# Mutations at the interface of a minibinder with a Claviceps cyanovirin-N domain protein

The target is a cyanovirin-N domain-containing protein from the fungus Claviceps, and the sequence used here may represent a single domain of it.

Target sequence: MRFITALFPILLTLAAARDHKSCYCLSHTRGDHGYHHDRDLTKWTCLNDFAGKANYDSGTGQCITFSGQRFDGDRFERDCIQRGVKEGYYLYKPNGSVDKKSGPIRVGGAYSLC

The site draws on two stretches of the target. One includes T29, H36 and the oppositely charged R30 and D40. The other offers the hydrophobic L91 and I105, with backbone available for hydrogen bonding at P104 and R106. The binder is an 86-residue miniprotein that meets this surface mainly through three strands.

Starting binder: GLRRRKAFLRLKPDGFSLYLYDEEDGTTYAYPFRLTPESLERARELIERAREEAREIEEEDRRRLREIFERYGLLDPELERYFEEQ

Predicted complex (target, then binder):
């Protein structure tokens, strides 16, 4: 019983840090009109930083891990910021290729929810 | 090329985003809007600013914007003239 009690806080901490099946980016525009779910930044971040681990779901606008995979929520948030605020992102054409004329698109700020 | 980079619009499940190129930093900025009167009034302000700066919006996207404002009863004569200027 003592070993179960001692392990519970550690396991809970690790599970909380890695127990995210879906994540998405939020952003605000230059000029700070409040944060909104940014489907396009989520798609860019998902497909460019988490290929092989997750895919973008157009129905929910979220990046969703494959079976047996989980997100590190802190990493996802850093990637939203890197792709949206620092580098800029691009839109996709209907055929799935990058629309090089669409960007780079930048946002005023970004964070994530998982 | 011959023209400034045009602004464009992308429809979303609960609204739309307008994308404007800022020549000073060479970056496109996304301005998201919801389909509410308050958000559409902010969209009008951005569109009017873009007009004052001689920023052209892609023709197909101007038609989509006109339809949105008309659907929500917010298409006044000044805005209608702007959408039909091209």
């Amino acid at each position: 019983m003592r070993f179960i009690t001692a392990l519970f806080p550690i396991l809970l901490t690790l599970a909380a840090a890695r127990d995210h099946k879906s994540c998405y980016c939020l952003s605000h525009t230059r000029g700070d009109h409040g944060y909104h779910h940014d489907r396009d930044l989520t798609k860019w971040t998902c497909l460019n930083d988490f290929a092989g681990k997750a895919n973008y779901d157009s129905g929910t606008g979220q990046c969703i891990t494959f079976s047996g995979q989980r997100f590190d929520g802190d990493r996802f948030e850093r990637d939203c910021i890197q792709r949206g605020v620092k580098e800029g992102y691009y839109l996709y054409k209907p055929n799935g290729s990058v629309d090089k004329k669409s960007g780079p698109i930048r946002v005023g700020g970004a964070y994530s929810l998982c | 090329g011959l023209r400034r980079r045009k602004a464009f619009l992308r429809l979303k499940p609960d609204g739309f985003s307008l994308y404007l190129y800022d020549e000073e930093d060479g970056t496109t900025y996304a301005y998201p809007f919801r389909l509410t009167p308050e958000s559409l009034e902010r969209a009008r302000e951005l569109i009017e600013r873009a007009r004052e700066e001689a920023r052209e919006i892609e023709e197909e996207d101007r038609r989509r914007l006109r339809e949105i404002f008309e659907r929500y009863g917010l298409l006044d004569p000044e805005l209608e003239r702007y959408f039909e200027e091209q």

All structures and outcomes described here are computational predictions, and none has been tested in the laboratory. Each variant is made from the baseline, the best design up to that point, and is judged against it.

## 1. Position 29

Mutating Y to W at position 29 is predicted to be helpful. The tyrosine, in the binder's third strand, lies against target R30 and R106. Tryptophan keeps both contacts and also reaches target V107, while binder Y31 gains a hydrogen bond to target R30. The larger ring probably covers this patch more fully. This variant becomes the baseline.

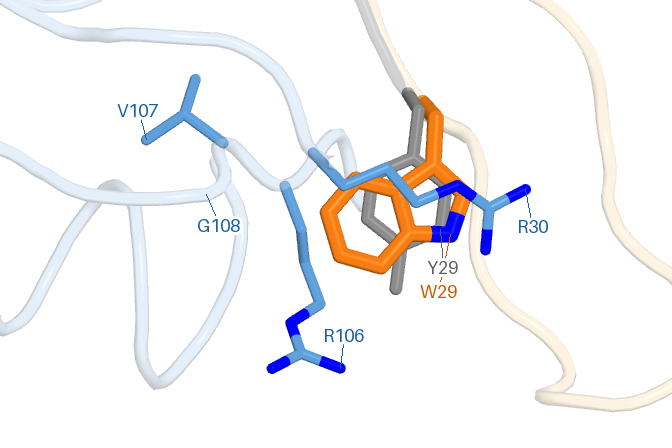
Y to W at position 29, with the old side chain in gray, the new one in orange, and target R30, R106, V107 and G108 in blue. Each close-up shows one of several predicted models, with close polar atoms joined by dashes; the text follows the consensus of the predictions, so the two can differ.

## 2. Position 8

F to R at position 8 is predicted to be very harmful. The first-strand phenylalanine rests on target L91 and S102, whereas the arginine variant cannot be placed reliably. A flexible, charged side chain is presumably a poor partner for the leucine.

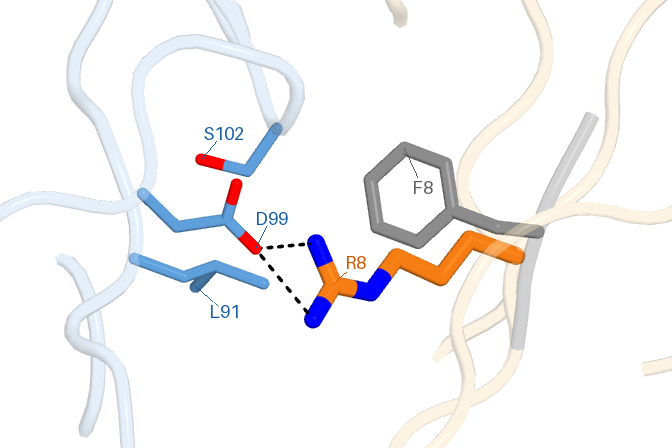
F to R at position 8, near target L91, D99 and S102.

## 3. Position 28

The mutation of T to R at position 28 is predicted to be harmful. This third-strand threonine pairs its backbone with those of target P104 and R106 and touches I105. With arginine the binding geometry becomes uncertain, perhaps because a long side chain fits badly where the backbones meet.

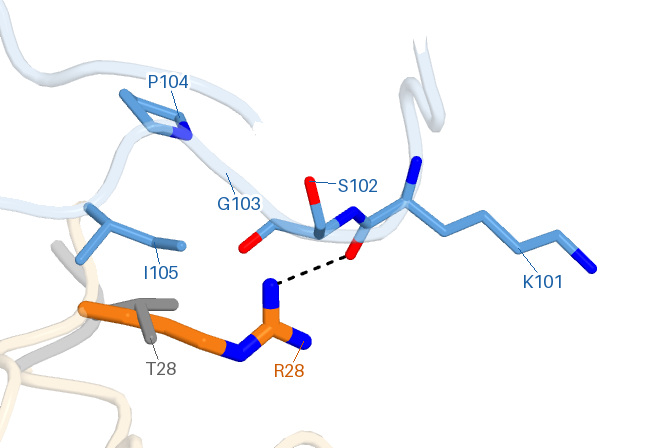
T to R at position 28, beside target K101 through I105.

## 4. Position 5

Reversing a charge, R to D at position 5, is predicted to be harmful. In the baseline, this loop arginine forms a salt bridge with target D99 and leans on K101. The variant has no dependable modelled arrangement, so repulsion between the two aspartates is only a plausible explanation.

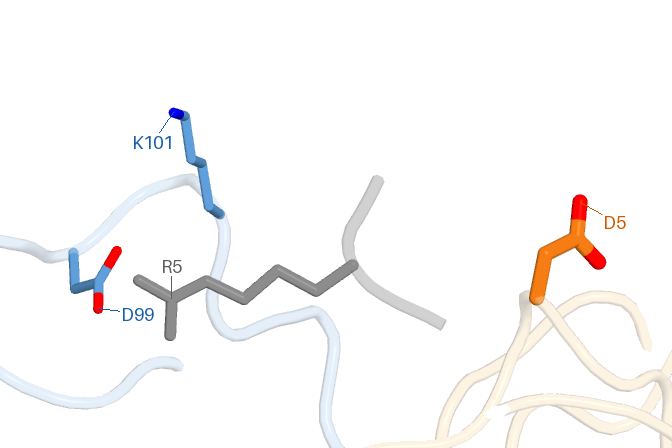
R to D at position 5, overlaid on the baseline pose with target D99 and K101.

## 5. Positions 5 and 22

Together, R to Y at position 5 and D to E at position 22 are predicted to be very harmful. Both original residues form salt bridges, binder R5 with target D99 and second-strand D22 with target R30. The variant's placement is uncertain, and the damage cannot be divided between the mutations.

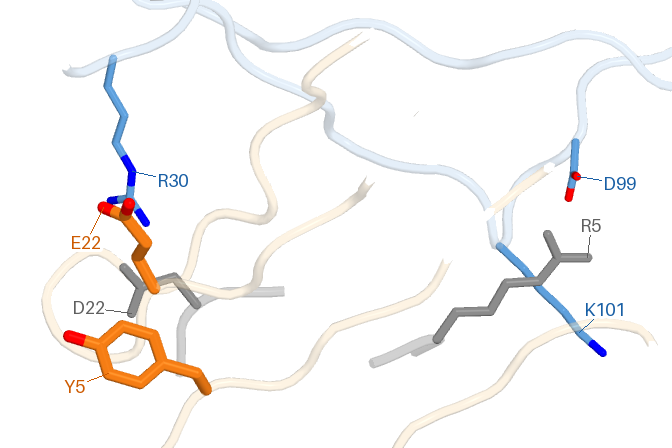
R to Y at position 5 and D to E at position 22, overlaid on the baseline pose with target R30, D99 and K101.

## 6. Positions 12 and 19

Combining K to Y at position 12 with Y to F at position 19 is predicted to be very helpful. In the first strand, lysine's salt bridge to target D40 gives way to a tyrosine that hydrogen bonds to D40 and lies against it and R39. In the second strand, phenylalanine retains the contact with target I105 but gives up L91 and the hydrogen bond to D40. Binder R4 gains a hydrogen bond to the backbone of target P104.

Target D40 thus exchanges one tyrosine partner for another, possibly better placed, although neither mutation can be credited alone. Both enter the baseline.

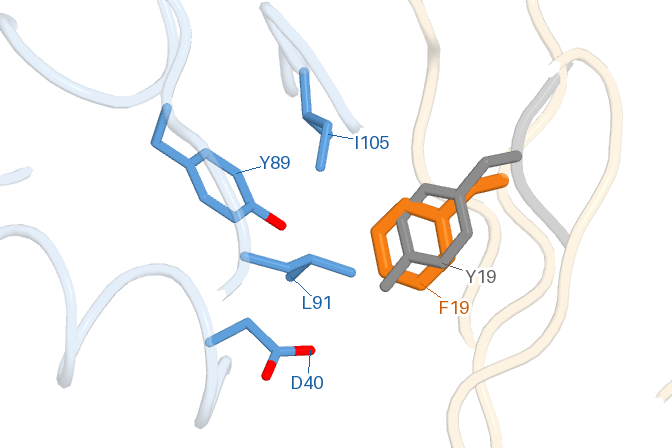
Y to F at position 19, among target D40, Y89, L91 and I105.

## 7. Positions 28 and 57

T to L at position 28, paired with I to L at position 57, is predicted to be harmful. Binder L28 still touches target I105 and pairs with R106, but loses the backbone bond to P104. Binder R4 also loses its bonds to the target backbone at G103 and P104. Position 57, in a loop, makes no lasting target contact in either form, which suggests, without proving, that position 28 is responsible.

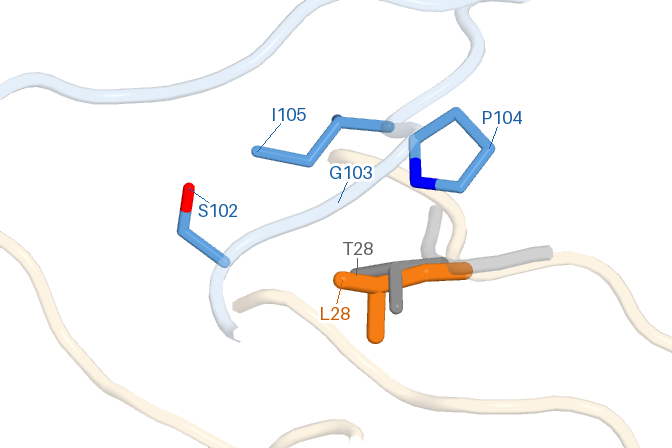
T to L at position 28, beside target S102 through I105.

## 8. Position 28

On its own, T to M at position 28 is predicted to be harmful. Methionine preserves the contacts with target I105 and R106 but not the backbone bond to P104. Binder R4 and R5 lose hydrogen bonds to target P104 and K101, respectively. Threonine, being short and beta-branched, may hold the strand in better shape for pairing.

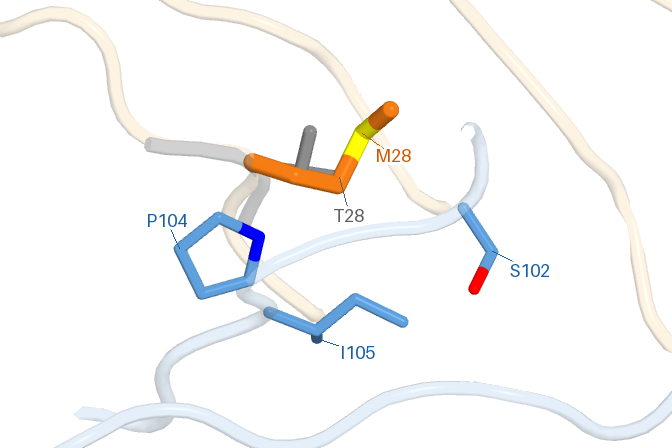
T to M at position 28, with target S102, P104 and I105.

## 9. Position 29

Reverting W to Y at position 29 is predicted to be harmful. Tyrosine adds a hydrogen bond to target R30 but no longer reaches V107. Binder R5 trades its salt bridge with target D99 for a bond to the G103 backbone, and binder R4 loses its bonds to the target backbone. Broad ring coverage appears to matter more here than the added hydrogen bond.

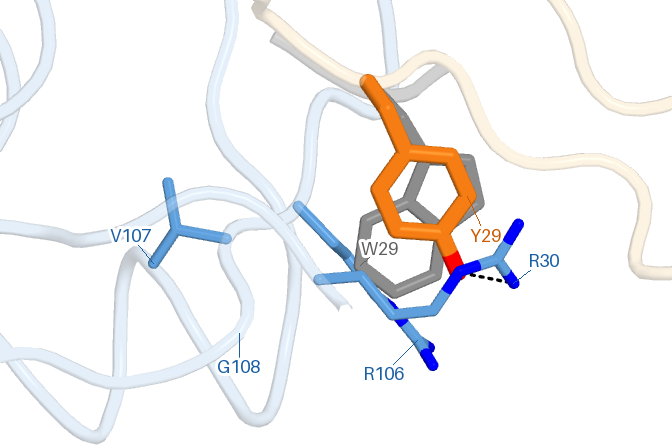
W to Y at position 29, with target R30, R106, V107 and G108.

## 10. Position 28

Changing T to K at position 28 is predicted to be very harmful. Threonine's pairing with target P104 and R106 gives way to a poorly defined complex. Since charged and neutral replacements both fare badly, side-chain size or shape is a likelier common cause than charge.

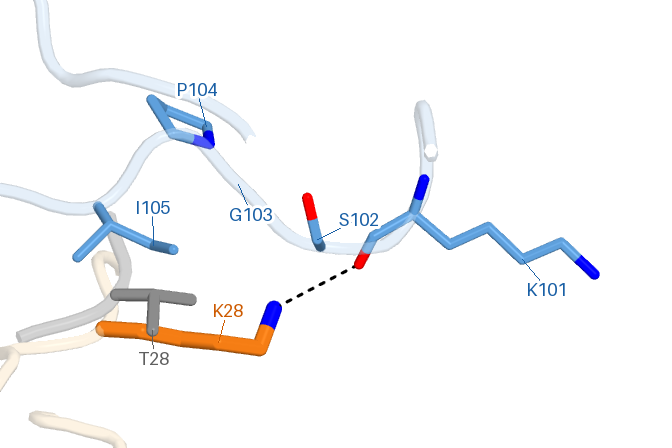
T to K at position 28, beside target K101 through I105.

## 11. Positions 8 and 31

F to W at position 8 and Y to L at position 31 are jointly predicted to be very harmful. Tryptophan keeps target S102 but loses L91. In the third strand, leucine still meets target T29 but cannot supply tyrosine's hydrogen bond to R30. Binder R4 and R5 also lose bonds, including the salt bridge to target D99. Either mutation could be responsible.

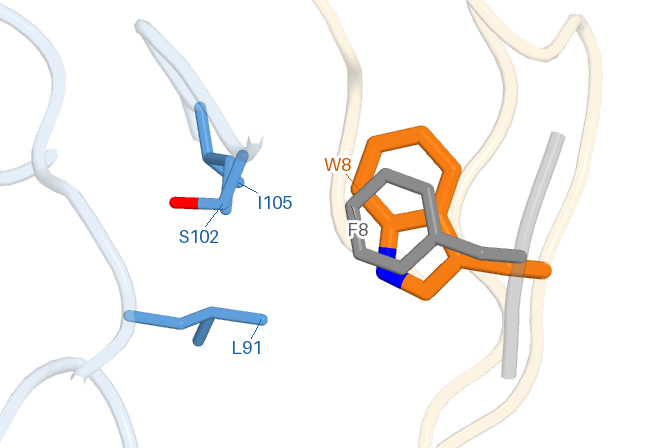
F to W at position 8, near target L91, S102 and I105.

## 12. Positions 5 and 31

The pairing of R to W at position 5 with Y to H at position 31 is predicted to be very harmful. Arginine engages target D99 and K101, whereas tryptophan finds no consistent partner. Histidine stays against target T29 without bonding to R30, and binder R4 releases the target backbone. Both mutated positions therefore lose polar contacts.

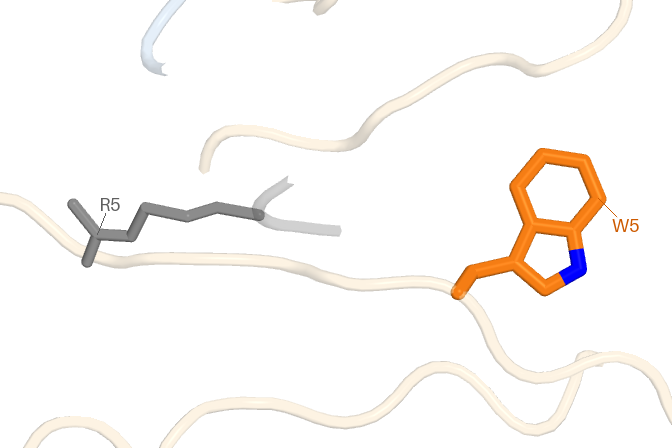
R to W at position 5, with the baseline binder overlaid on the new pose and no target residue near enough to draw.

## 13. Position 8

F to L at position 8 is predicted to be very harmful. Leucine only grazes target L91 and S102, while binder R4 loses its hydrogen bonds and R5 its salt bridge. Hydrophobicity alone seems insufficient, and the reach and flat shape of phenylalanine probably matter.

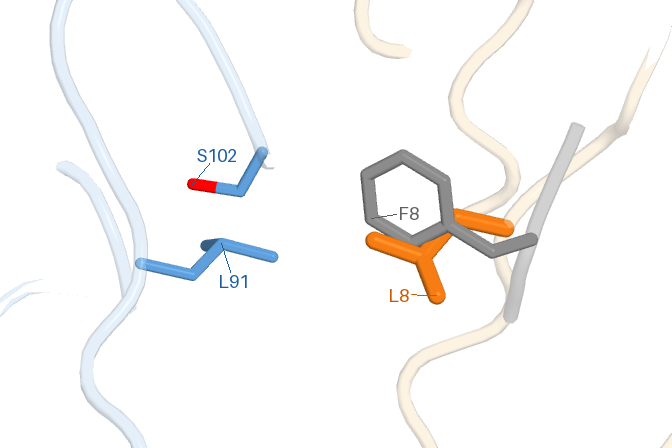
F to L at position 8, near target L91 and S102.

## 14. Position 25

Removing a charge, D to Q at position 25, is predicted to be harmful. The loop aspartate forms a salt bridge with target R30, which glutamine merely brushes. Binder Y31, T27 and R4 also lose contacts with target R30, R106 and P104, respectively. The aspartate may help orient the target arginine for its other partners.

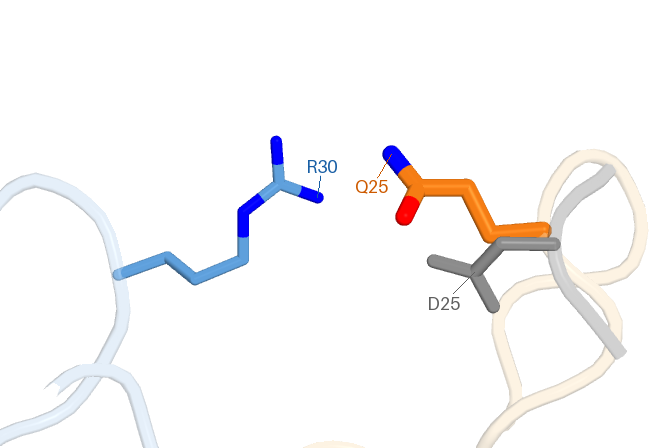
D to Q at position 25, with target R30.

## 15. Position 5

The single mutation of R to L at position 5 is predicted to be harmful. Leucine maintains none of arginine's contacts with target D99 and K101, and binder R4 loses its bonds to target G103 and P104. The salt bridge plausibly helps tether this binder loop.

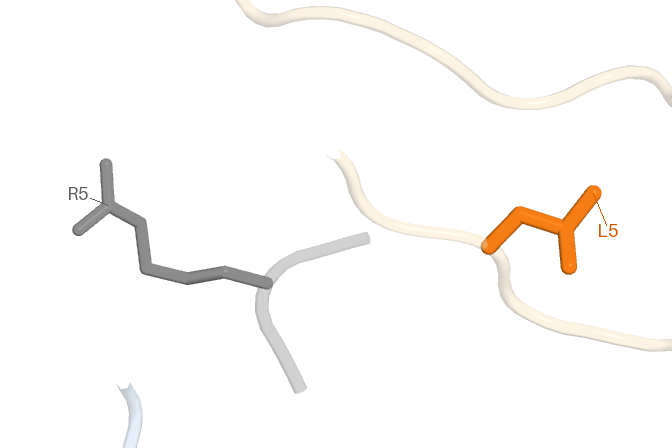
R to L at position 5, with the baseline binder overlaid on the new pose and no target residue within drawing range.

## 16. Position 19

Mutating F to I at position 19 is predicted to be very harmful. Phenylalanine sits against target I105, but the isoleucine variant has no trustworthy binding arrangement. The shorter, branched side chain may fail to fill the space left by the ring.

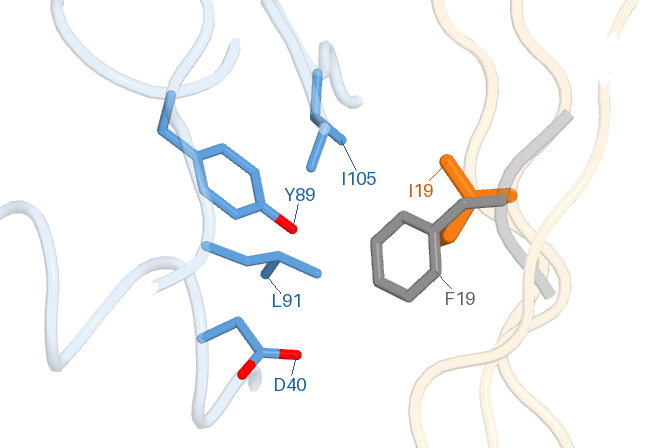
F to I at position 19, overlaid on the baseline pose with target D40, Y89, L91 and I105.

## 17. Positions 5 and 14

R to W at position 5, together with D to L at position 14, is predicted to be very harmful. Arginine's contacts with target D99 and K101 disappear, as do binder R4's hydrogen bonds and the faint contact of loop residue 14 with target R39. The losses resemble those of other position 5 variants, though position 14 may contribute.

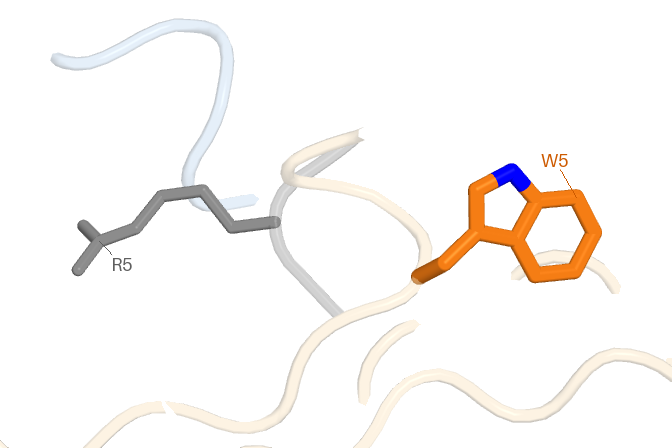
R to W at position 5, with the baseline binder overlaid on the new pose and the target too distant to draw.

## 18. Position 4

R to S at position 4 is predicted to be harmless, leaving the design essentially level with the baseline. The loop arginine lies against target G103 and bonds to the backbone there and at P104. Serine keeps just the bond to G103, suggesting that the P104 bond, so often lost in harmful variants, is itself dispensable. The baseline retains arginine.

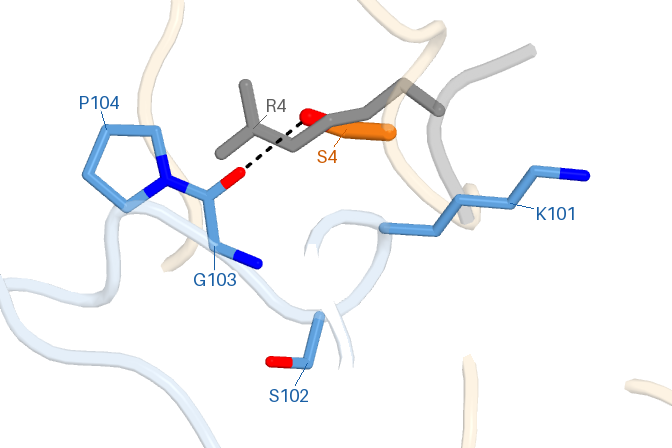
R to S at position 4, beside target K101 through P104.

## 19. Position 32

P to Y at position 32 is predicted to be helpful. Both residues contact target H36 from the third strand, but tyrosine adds a backbone hydrogen bond to target T29, possibly because it has the amide hydrogen that proline lacks. Binder R34 also gains a bond to the backbone of target Y35. In exchange, binder R4, Y12 and A30 lose contacts with target P104, R39 and T29, respectively. The mutation is kept.

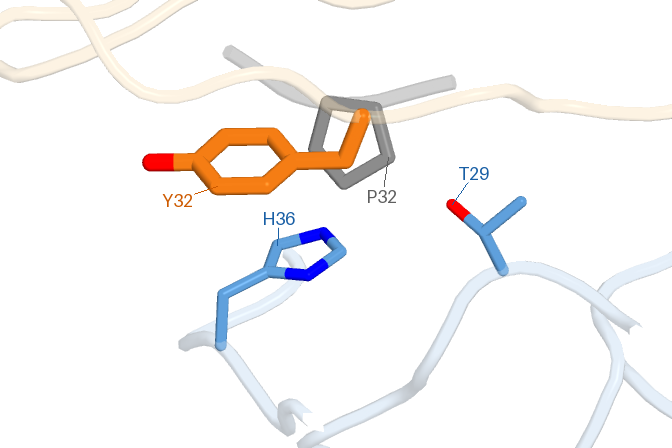
P to Y at position 32, with target T29 and H36.

## The resulting design and what the target favors

The best design carries Y12, F19, W29 and Y32. It is predicted to be far better than the starting binder, and its interface is modelled with confidence.

Final binder: GLRRRKAFLRLYPDGFSLFLYDEEDGTTWAYYFRLTPESLERARELIERAREEAREIEEEDRRRLREIFERYGLLDPELERYFEEQ

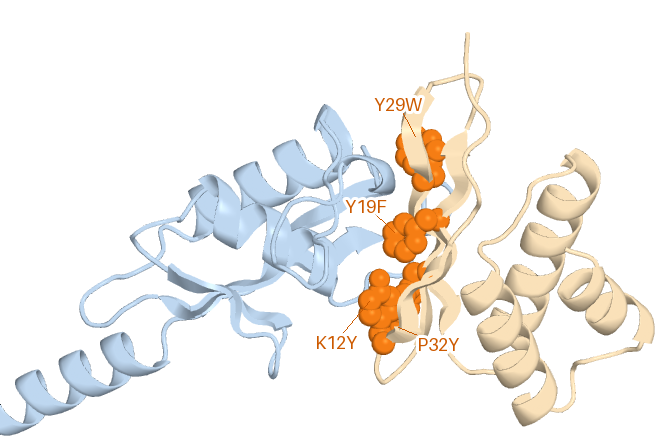
The whole final complex, with the target in pale blue, the binder in pale orange and the side chains that differ from the start as orange spheres.

The predictions favor a binder whose third strand pairs with the target backbone at P104 and R106, with a compact threonine at position 28. Along that strand, they favor tryptophan at 29 to cover target R30, R106 and V107, and tyrosine over proline at 32 beside target T29 and H36. Phenylalanine is preferred at binder positions 8 and 19, against target L91 and I105, although its advantage over tyrosine at 19 is seen only together with binder Y12.

Polar contacts surround these rings. Binder R10 and Y12 engage target D40, binder D22, D25 and Y31 engage target R30, and arginine is the preferred residue at binder position 5. Of these, only R5 and D25 are supported by single mutations, while position 4 tolerates serine. The predictions argue against longer side chains at 28, smaller aliphatic residues at 8 or 19, arginine at 8, and removal of the charges at 5 or 25.